# Designing a nanobody against a DUF86 domain-containing protein

A lone tryptophan is the only aromatic residue in the site considered here, on a DUF86 domain-containing protein from Planctomycetota. The rest is a stretch of helix and the proline-rich loop that follows it.

Target sequence: MRRDPDRDDGAYLWDMLRHAEELVRIAGSRTIEDLKSDRIFRLAVERLIEIIGEASRSVGDETRRRHANIQWRAIEAQRHVLAHEYGDIDVHKIWRVVTTHVPELIEQLRPIVPDPPPDPLPEE

Starting nanobody: QVQLVESGGGLVQAGGSLRLSCAASGRTFRINVMGWFRQAPGKEREFVAAIRWVLGNTYYADSVKGRFTISRDNAKNTVYLQMNSLKPEDTAVYYCAARENLNEDYTEENFQYWGQGTQVTVSS

A model of the two together, with the target as the first chain:
């Protein structure tokens, strides 16, 4: 099925926003120690970062250029850190993503997502 | 559309306190900044305080620093203005305002959505 590039990018932008807001919500008042010790929380964080990165990779080049203030390549690259074994250094990088980079991304996405939200992309 | 509804205005003696509330409703998903402006009779509307919705950073006009505190409740889409040590010079109509963009210029031209205002009168 052919997709409308402008509509498809809108859906990816909304995917990024929704999952970014979920990540901030589940982090809540938690600390970096929870990331180390709470396996369910850590797995949820990792999966949400991965989903955000995949949606970012799917956004078309023209949309990326129009919104160059968003660090598209850095967002996509965050998932690569998750593909490696965790150490104290990697945990601190992940926590910075959760507490700084994702909140900044939310602020950058909010003004640009389509209104109303587009329908979900069809599955094949 | 975003609707903003203020409450909490009234008459108070100098040295007293009031707490204003502003509830946002409608399509609030694009809002990144909420804040307060005020307009005394015969004067231009002036900035009072603002808060970044996602990160929570606060900004104040010099005339209210140390006396007023802006805060938010994201679950209720509501911002508050706690006004302490009120002076007759604080008498004005107070307007809630919201905007999508993140620029650091807090002039009224940069705010897209406005409430109808609530009167605050500080008697000597």
């Amino acid at each position: 099925m052919r997709r409308d590039p402008d509509r498809d990018d809108g859906a990816y932008l909304w995917d990024m926003l929704r999952h970014a807001e979920e990540l901030v919500r589940i982090a809540g008042s938690r600390t970096i120690e929870d990331l180390k010790s709470d396996r369910i929380f850590r797995l949820a964080v990792e999966r949400l970062i991965e989903i955000i990165g995949e949606a970012s990779r799917s956004v078309g080049d023209e949309t990326r250029r129009r919104h160059a203030n968003i660090q598209w390549r850095a967002i996509e690259a965050q998932r690569h850190v998750l593909a490696h074994e965790y150490g104290d250094i990697d945990v601190h990088k992940i926590w910075r993503v959760v507490t700084t980079h994702v909140p900044e991304l939310i602020e950058q996405l909010r003004p640009i997502v389509p209104d109303p939200p587009p329908d979900p992309l069809p599955e094949e | 559309q975003v609707q903003l509804v203020e409450s909490g205005g009234g008459l108070v003696q100098a040295g007293g306190s009031l707490r204003l509330s502003c509830a946002a409703s409608g399509r609030t998903f694009r809002i990144n900044v909420m804040g307060w402006f005020r307009q005394a009779p015969g004067k231009e509307r002036e900035f009072v305080a603002a808060i970044r919705w996602v990160l929570g950073n606060t900004y104040y006009a010099d005339s209210v620093k140390g006396r007023f505190t802006i805060s938010r409740d994201n679950a209720k889409n509501t911002v508050y203005l706690q006004m302490n040590s009120l002076k007759p010079e604080d008498t004005a109509v107070y307007y809630c305002a919201a905007r999508e963009n993140l620029n650091e210029d807090y002039t009224e031209e940069n705010f897209q959505y406005w409430g109808q205002g609530t009167q605050v009168t500080v008697s000597s």

Nothing here is measured at the bench: all structures and effects on binding come from computation. Residues are numbered sequentially along each chain, with no antibody numbering scheme.

The target presents W14, P103, I106, E107 and R110 on helices, and P111, V113, D115, P116 and P117 on the loop. At the start, the binder's CDR1 lies along that loop and the end of the helix, while CDR2 and CDR3 meet the helix. Each mutant is made from, and compared with, the best design so far, called the template.

1. Is the W53K/V54Y/L55T/L102I mutant predicted to bind less well than the template? Yes, far less well. In the template's CDR2, V54 rests against target P103, I106 and E107, L55 against P103 and E107, and W53 only grazes target R110. L102 in CDR3 also leans on target E107. The mutant cannot be placed reliably on the target. Tyrosine may be too large for the valine's place, and threonine offers less nonpolar surface than leucine, but no single change can be blamed.

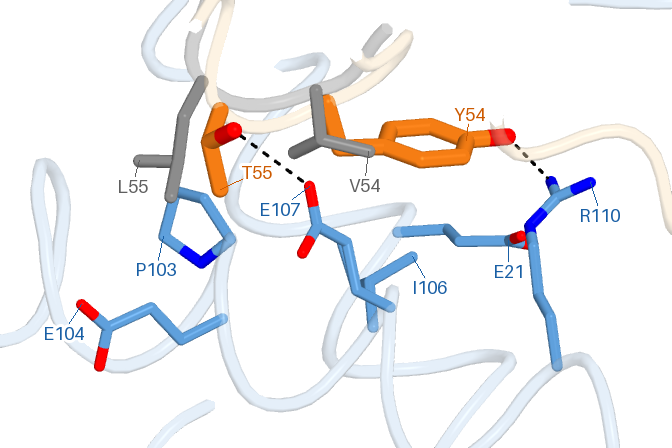
Binder changes V54Y/L55T near target P103, I106 and E107, with old side chains in gray, new ones in orange and target residues in blue. Only one of the repeated predictions is pictured each time, with dashes for its possible hydrogen bonds; the discussion ignores those that don't recur across predictions.

2. What does R52K do to predicted affinity? It reduces it, so the template stays. R52 in CDR2 forms a salt bridge with target E107, whereas lysine hardly reaches that glutamate. Both side chains are positive, so charge alone seems insufficient. Arginine is longer, and its flat guanidinium group can offer paired hydrogen bonds to a carboxylate, which probably suits the spacing here.

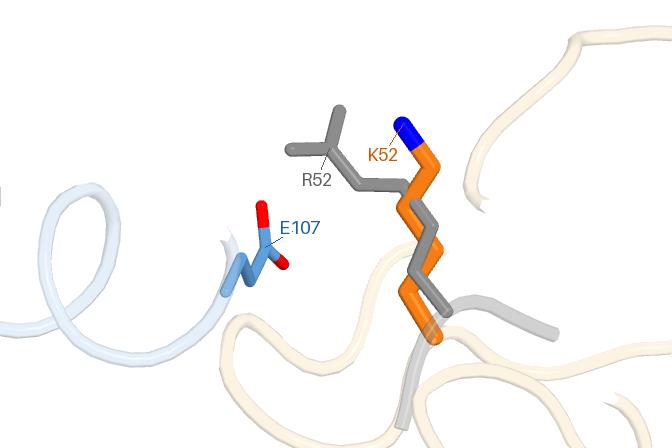
Binder change R52K beside target E107.

3. Does R30I/N32D/L55S/E100D come out better, worse or tied? Far worse in the prediction, with no dependable binding position. In the template's CDR1, R30 lies against target R110 and P111 and hydrogen-bonds to the backbone of V113. Binder N32 touches target E107 and R110 and bonds to the backbone of E107. L55 covers part of the target helix, and E100 in CDR3 just brushes target P111. Aspartate at 32 would remove a hydrogen-bond donor and put negative charge near target E107, a plausible cause that is not separated from the other changes.

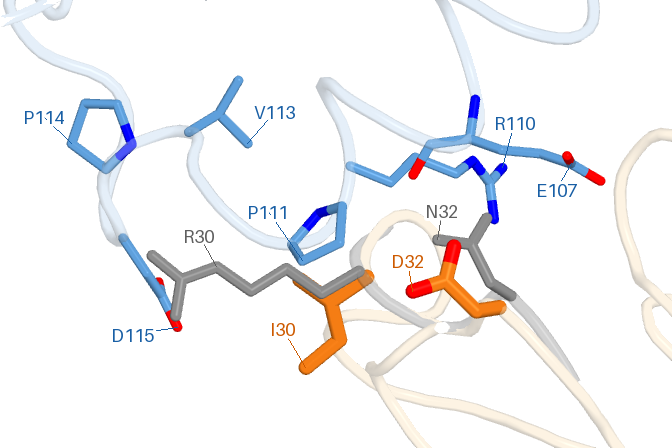
Binder changes R30I/N32D laid onto the template's pose, near target E107, R110, P111 and V113.

4. Is E100T predicted to improve on the template? No, the two are roughly equal, and the change is not kept. Glutamate and threonine at this CDR3 position both only skim target P111. Elsewhere, binder F29 gains contact with target P116, and binder R30 trades its packing against target R110 and P111 for a hydrogen bond to the P111 backbone and a salt bridge with D115. The rearrangement brings no evident net benefit.

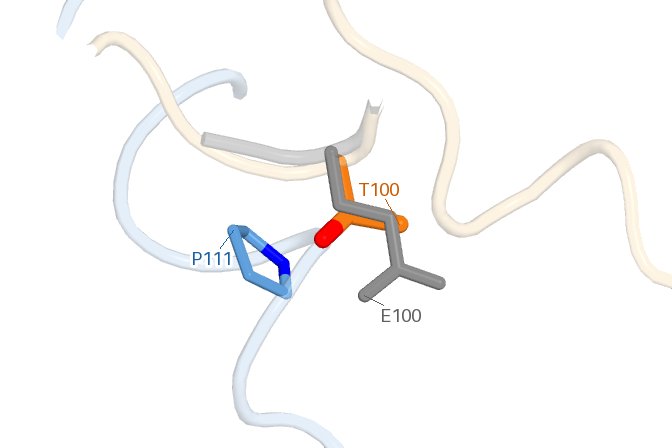
Binder change E100T beside target P111.

5. Does W53F loosen the binder's hold on the target? No, the modelled hold is about the same, and the template stays. Either ring at this CDR2 position makes only glancing contact with target R110, so the larger tryptophan appears to add little. A backbone hydrogen bond from binder F29 to target R110 disappears without apparent cost.

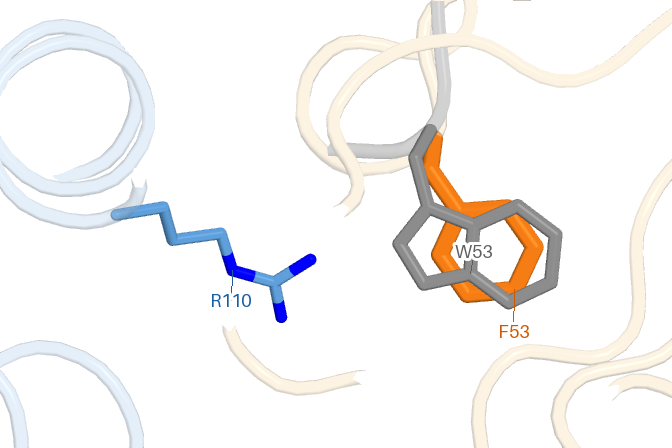
Binder change W53F beside target R110.

6. Should R27G be considered a downgrade? Yes, it is a predicted downgrade and is dropped. R27 in CDR1 lies against target D115 and forms a salt bridge with it, while glycine keeps no lasting contact. A new hydrogen bond from binder R30 to the backbone of target P111 does not compensate. The lost charge pair is the likely cause, though glycine may also make CDR1 more flexible.

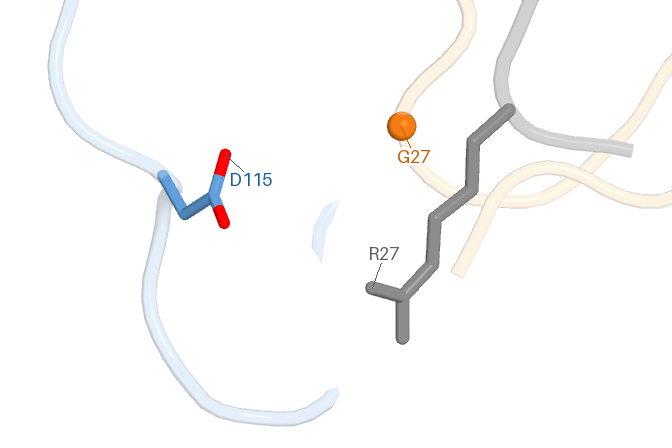
Binder change R27G beside target D115.

7. Is the R52V mutant expected to bind less well than the template? Yes, far less well, and no trustworthy complex emerges. Valine is short and uncharged, so it cannot replace the salt bridge from CDR2 to target E107. Together with the milder loss for lysine, this suggests that both charge and reach count at binder position 52.

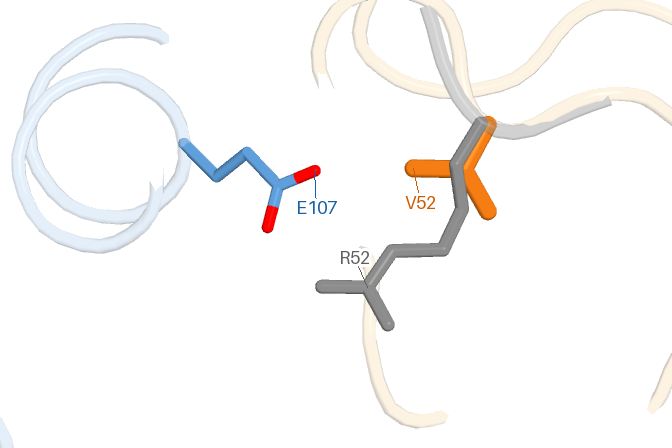
Binder change R52V laid onto the template's pose, beside target E107.

8. What does F29Y/L55I do to predicted affinity? It raises it, and this mutant becomes the template. In CDR1, Y29 keeps the phenylalanine's packing against target W14, V113 and D115 and its backbone hydrogen bond to R110, and adds a hydrogen bond to D115. In CDR2, I55 touches target P103 and E107 more lightly than leucine does. Binder R30 also gains a bond to the backbone of target P111 and a salt bridge with D115. The tyrosine hydroxyl is an attractive explanation, since it adds a polar contact while preserving the ring, but neither change is tested alone.

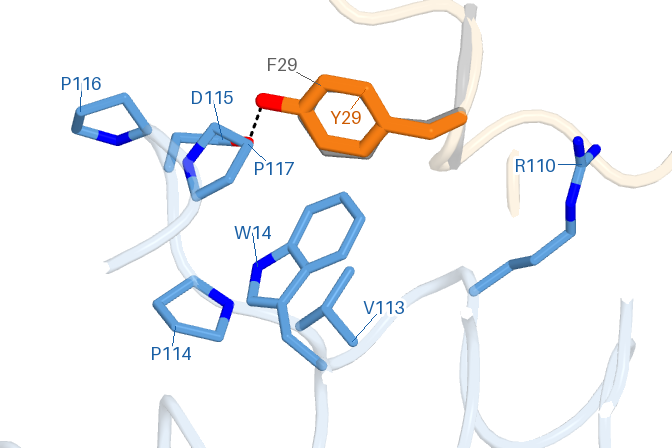
Binder change F29Y among target W14, R110, V113 and D115.

9. Is T28W better, worse or a tie? A computed tie, so threonine stays. Both residues at this CDR1 position scarcely meet target R110, and the large ring finds no new partner. Binder R27 loses its packing against target D115, and binder R30 its salt bridge to the same residue, with little overall effect.

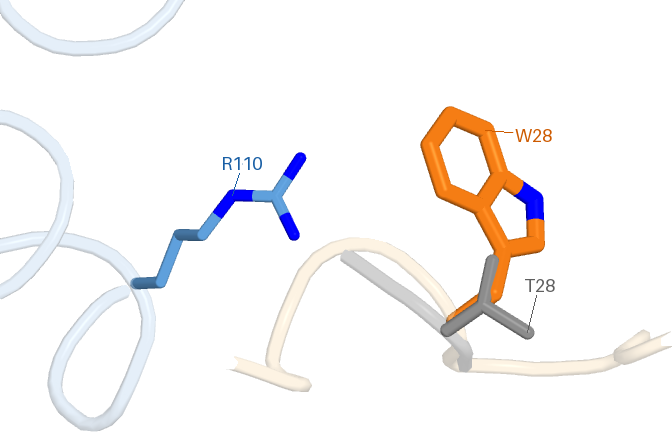
Binder change T28W beside target R110.

10. Is L102A predicted to be an improvement? Yes, and it is carried into the template. Alanine in CDR3 still sits against target E107, as leucine does. Binder V54 gains contact with target R110, while binder Y29 loses its backbone hydrogen bond to that arginine. Several binder side chains gather around target E107, so a smaller one may let its neighbors settle more comfortably on the helix.

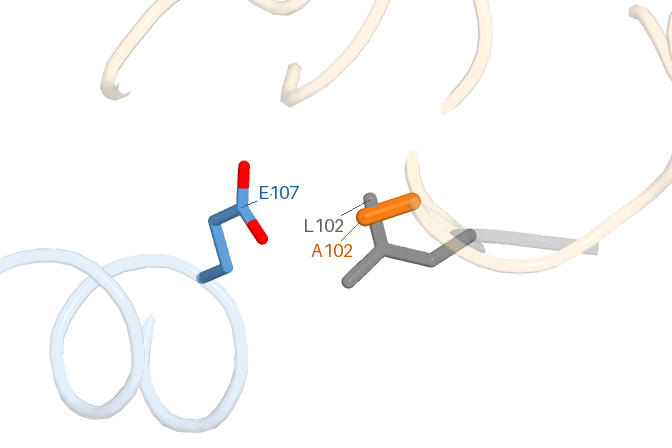
Binder change L102A beside target E107.

11. Does R30V/W53L/R99K/Q112D weaken the hold on the target? No, the predicted hold becomes firmer, and all four changes enter the template. Binder R30 gives up hydrogen bonds to the backbone of target P111 and V113 and its salt bridge with D115, leaving V30 in faint contact with target R110 and P111. Binder L53 grazes target R110 much as tryptophan does. CDR3 positions 99 and 112 have no persistent target contact before or after. The contacts do not explain the gain, though they show that R30's bonds are dispensable in this setting.

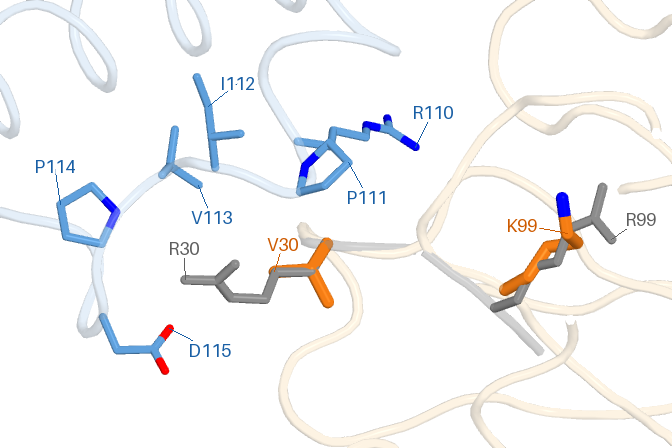
Binder changes R30V/R99K, shown with target R110, P111, V113 and D115.

12. Does Y29L/R52I count as a downgrade from the template? Yes, a large one in the prediction, with no settled placement on the target. In the template, Y29 nestles against target W14, V113 and P117 and hydrogen-bonds to D115, while R52 pairs with target E107. Leucine and isoleucine can make neither polar interaction. Given the R52V result, losing the arginine may be enough, so the cost of leucine at 29 is unknown.

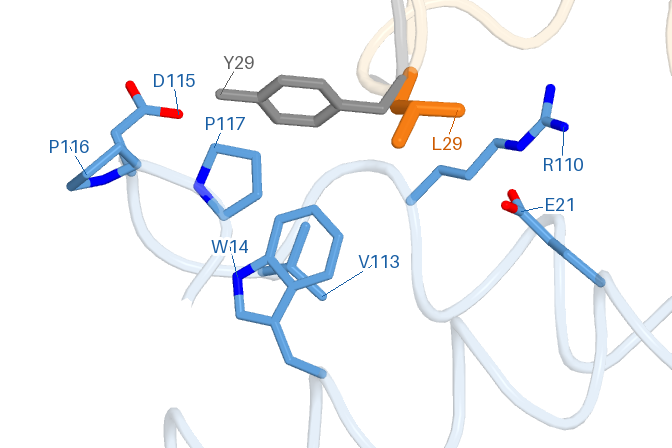
Binder change Y29L laid onto the template's pose, among target W14, V113, D115 and P117.

13. Is Y29T/R52D predicted to bind less well than the template? Yes, by a wide margin, and its position on the target is uncertain. Threonine has a hydroxyl but lacks the ring that spans target W14, V113 and P117 and carries tyrosine's hydroxyl out to D115. Aspartate at binder position 52 replaces the partner of target E107 with a like charge, probably turning attraction into repulsion.

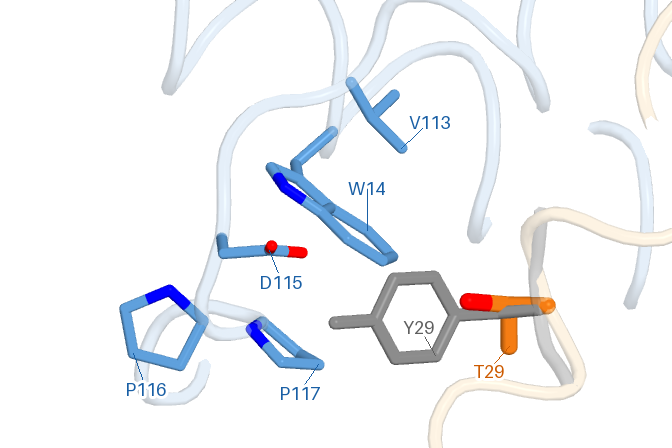
Binder change Y29T laid onto the template's pose, among target W14, V113, D115 and P117.

14. What does Y29E/I31P/N32D/A102M do to computed affinity? It reduces it sharply, leaving no reliable complex to inspect. In the template, I31 in CDR1 makes a backbone hydrogen bond to target R110, which proline could disturb by constraining the backbone and removing its amide hydrogen. The changes at binder positions 29 and 32 put acids where hydrogen bonds form to target D115 and E107. Methionine restores bulk at 102, where trimming helps. Any of these could contribute.

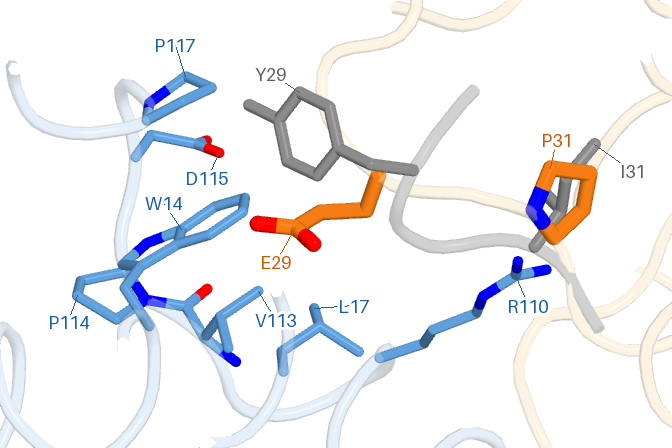
Binder changes Y29E/I31P laid onto the template's pose, near target W14, R110, V113 and D115.

15. Is V30T/R52Y/I55D/A102P better, worse or level with the template? It is predicted to be far worse and has no convincing binding position. Binder V30 and I55 touch the target only lightly, whereas R52 and A102 both engage target E107. Tyrosine cannot form the salt bridge, aspartate at 55 brings another acid near that glutamate, and proline may reshape CDR3. Only the loss of R52 has support as a cause from single changes.

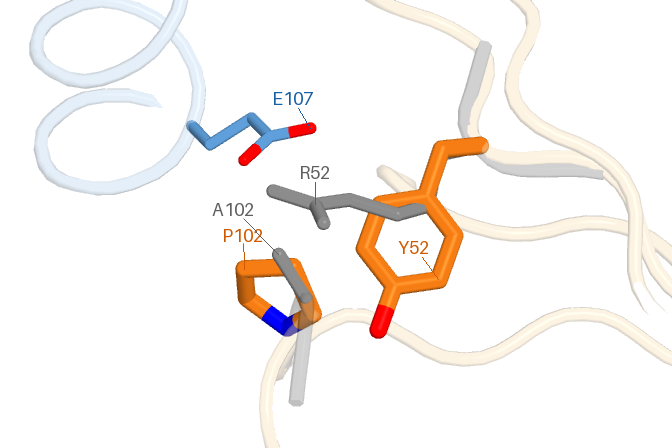
Binder changes A102P/R52Y laid onto the template's pose, beside target E107.

16. Should Y29V/V54D/I55N/A102K be considered a downgrade? Yes, a steep predicted downgrade, and the binder cannot be placed with confidence even though R52 remains. Valine at 29 removes the ring and hydroxyl that meet target W14 and D115. Aspartate at 54 puts a charge where valine fits against target P103, I106, E107 and R110. Asparagine makes the light contact at 55 polar, and lysine may crowd position 102. The effects cannot be separated, but retaining the arginine is evidently not enough.

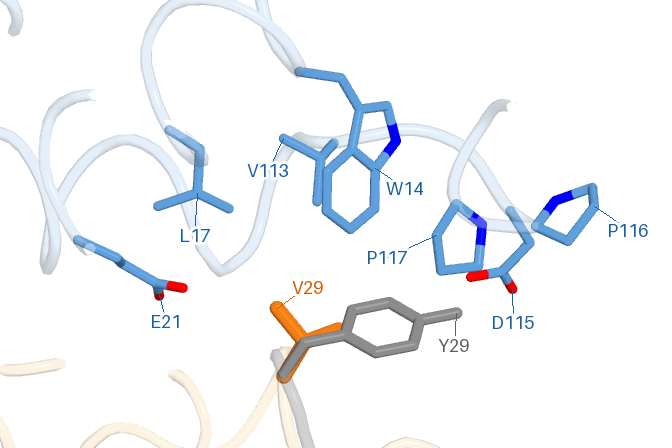
Binder change Y29V laid onto the template's pose, among target W14, V113, D115 and P117.

The best design overall is mutant 11, which carries F29Y/R30V/W53L/L55I/R99K/L102A/Q112D relative to the start. It is predicted to bind far better than the starting nanobody, and its interface is modelled with confidence.

Final sequence: QVQLVESGGGLVQAGGSLRLSCAASGRTYVINVMGWFRQAPGKEREFVAAIRLVIGNTYYADSVKGRFTISRDNAKNTVYLQMNSLKPEDTAVYYCAAKENANEDYTEENFDYWGQGTQVTVSS

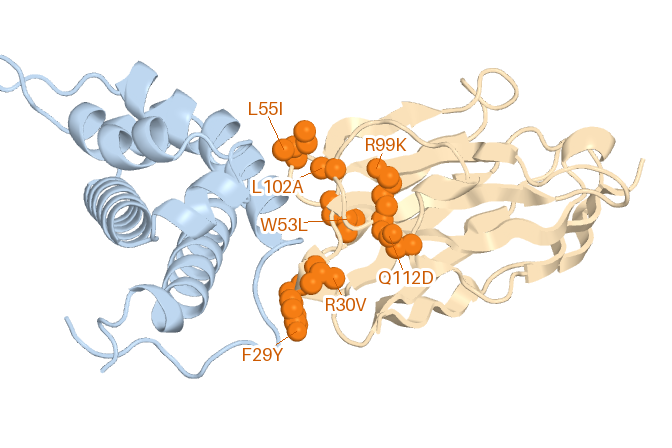
The whole final complex, with the target in pale blue, the binder in pale orange and side chains that differ from the start as orange spheres.

On the target helix, the predictions favor a binder that surrounds E107. Arginine at binder position 52 supplies the salt bridge, and even lysine falls short. Binder N32 bonds to the glutamate's backbone, V54 provides a compact nonpolar contact with target P103, I106, E107 and R110, and alanine serves better than leucine at 102. The backbone of binder I31 bonds to target R110. The preferences at 31, 32 and 54 are less certain, because those positions change only alongside others.

On the target loop, the predictions favor arginine at binder position 27 to pair with target D115, and an aromatic ring at 29 to cover target W14, V113 and P117. Tyrosine is probably preferable there for its added bond to D115. Binder positions 28, 30, 53 and 100 tolerate at least some substitution, although E100 rests against target P111 in the final complex.

The clearest changes to avoid are replacing binder R52 and stripping the side chain from R27. The combined mutants also argue, more tentatively, against acids facing target E107 or D115, losing the ring at 29, proline at 31, and a bulky or charged residue at 54.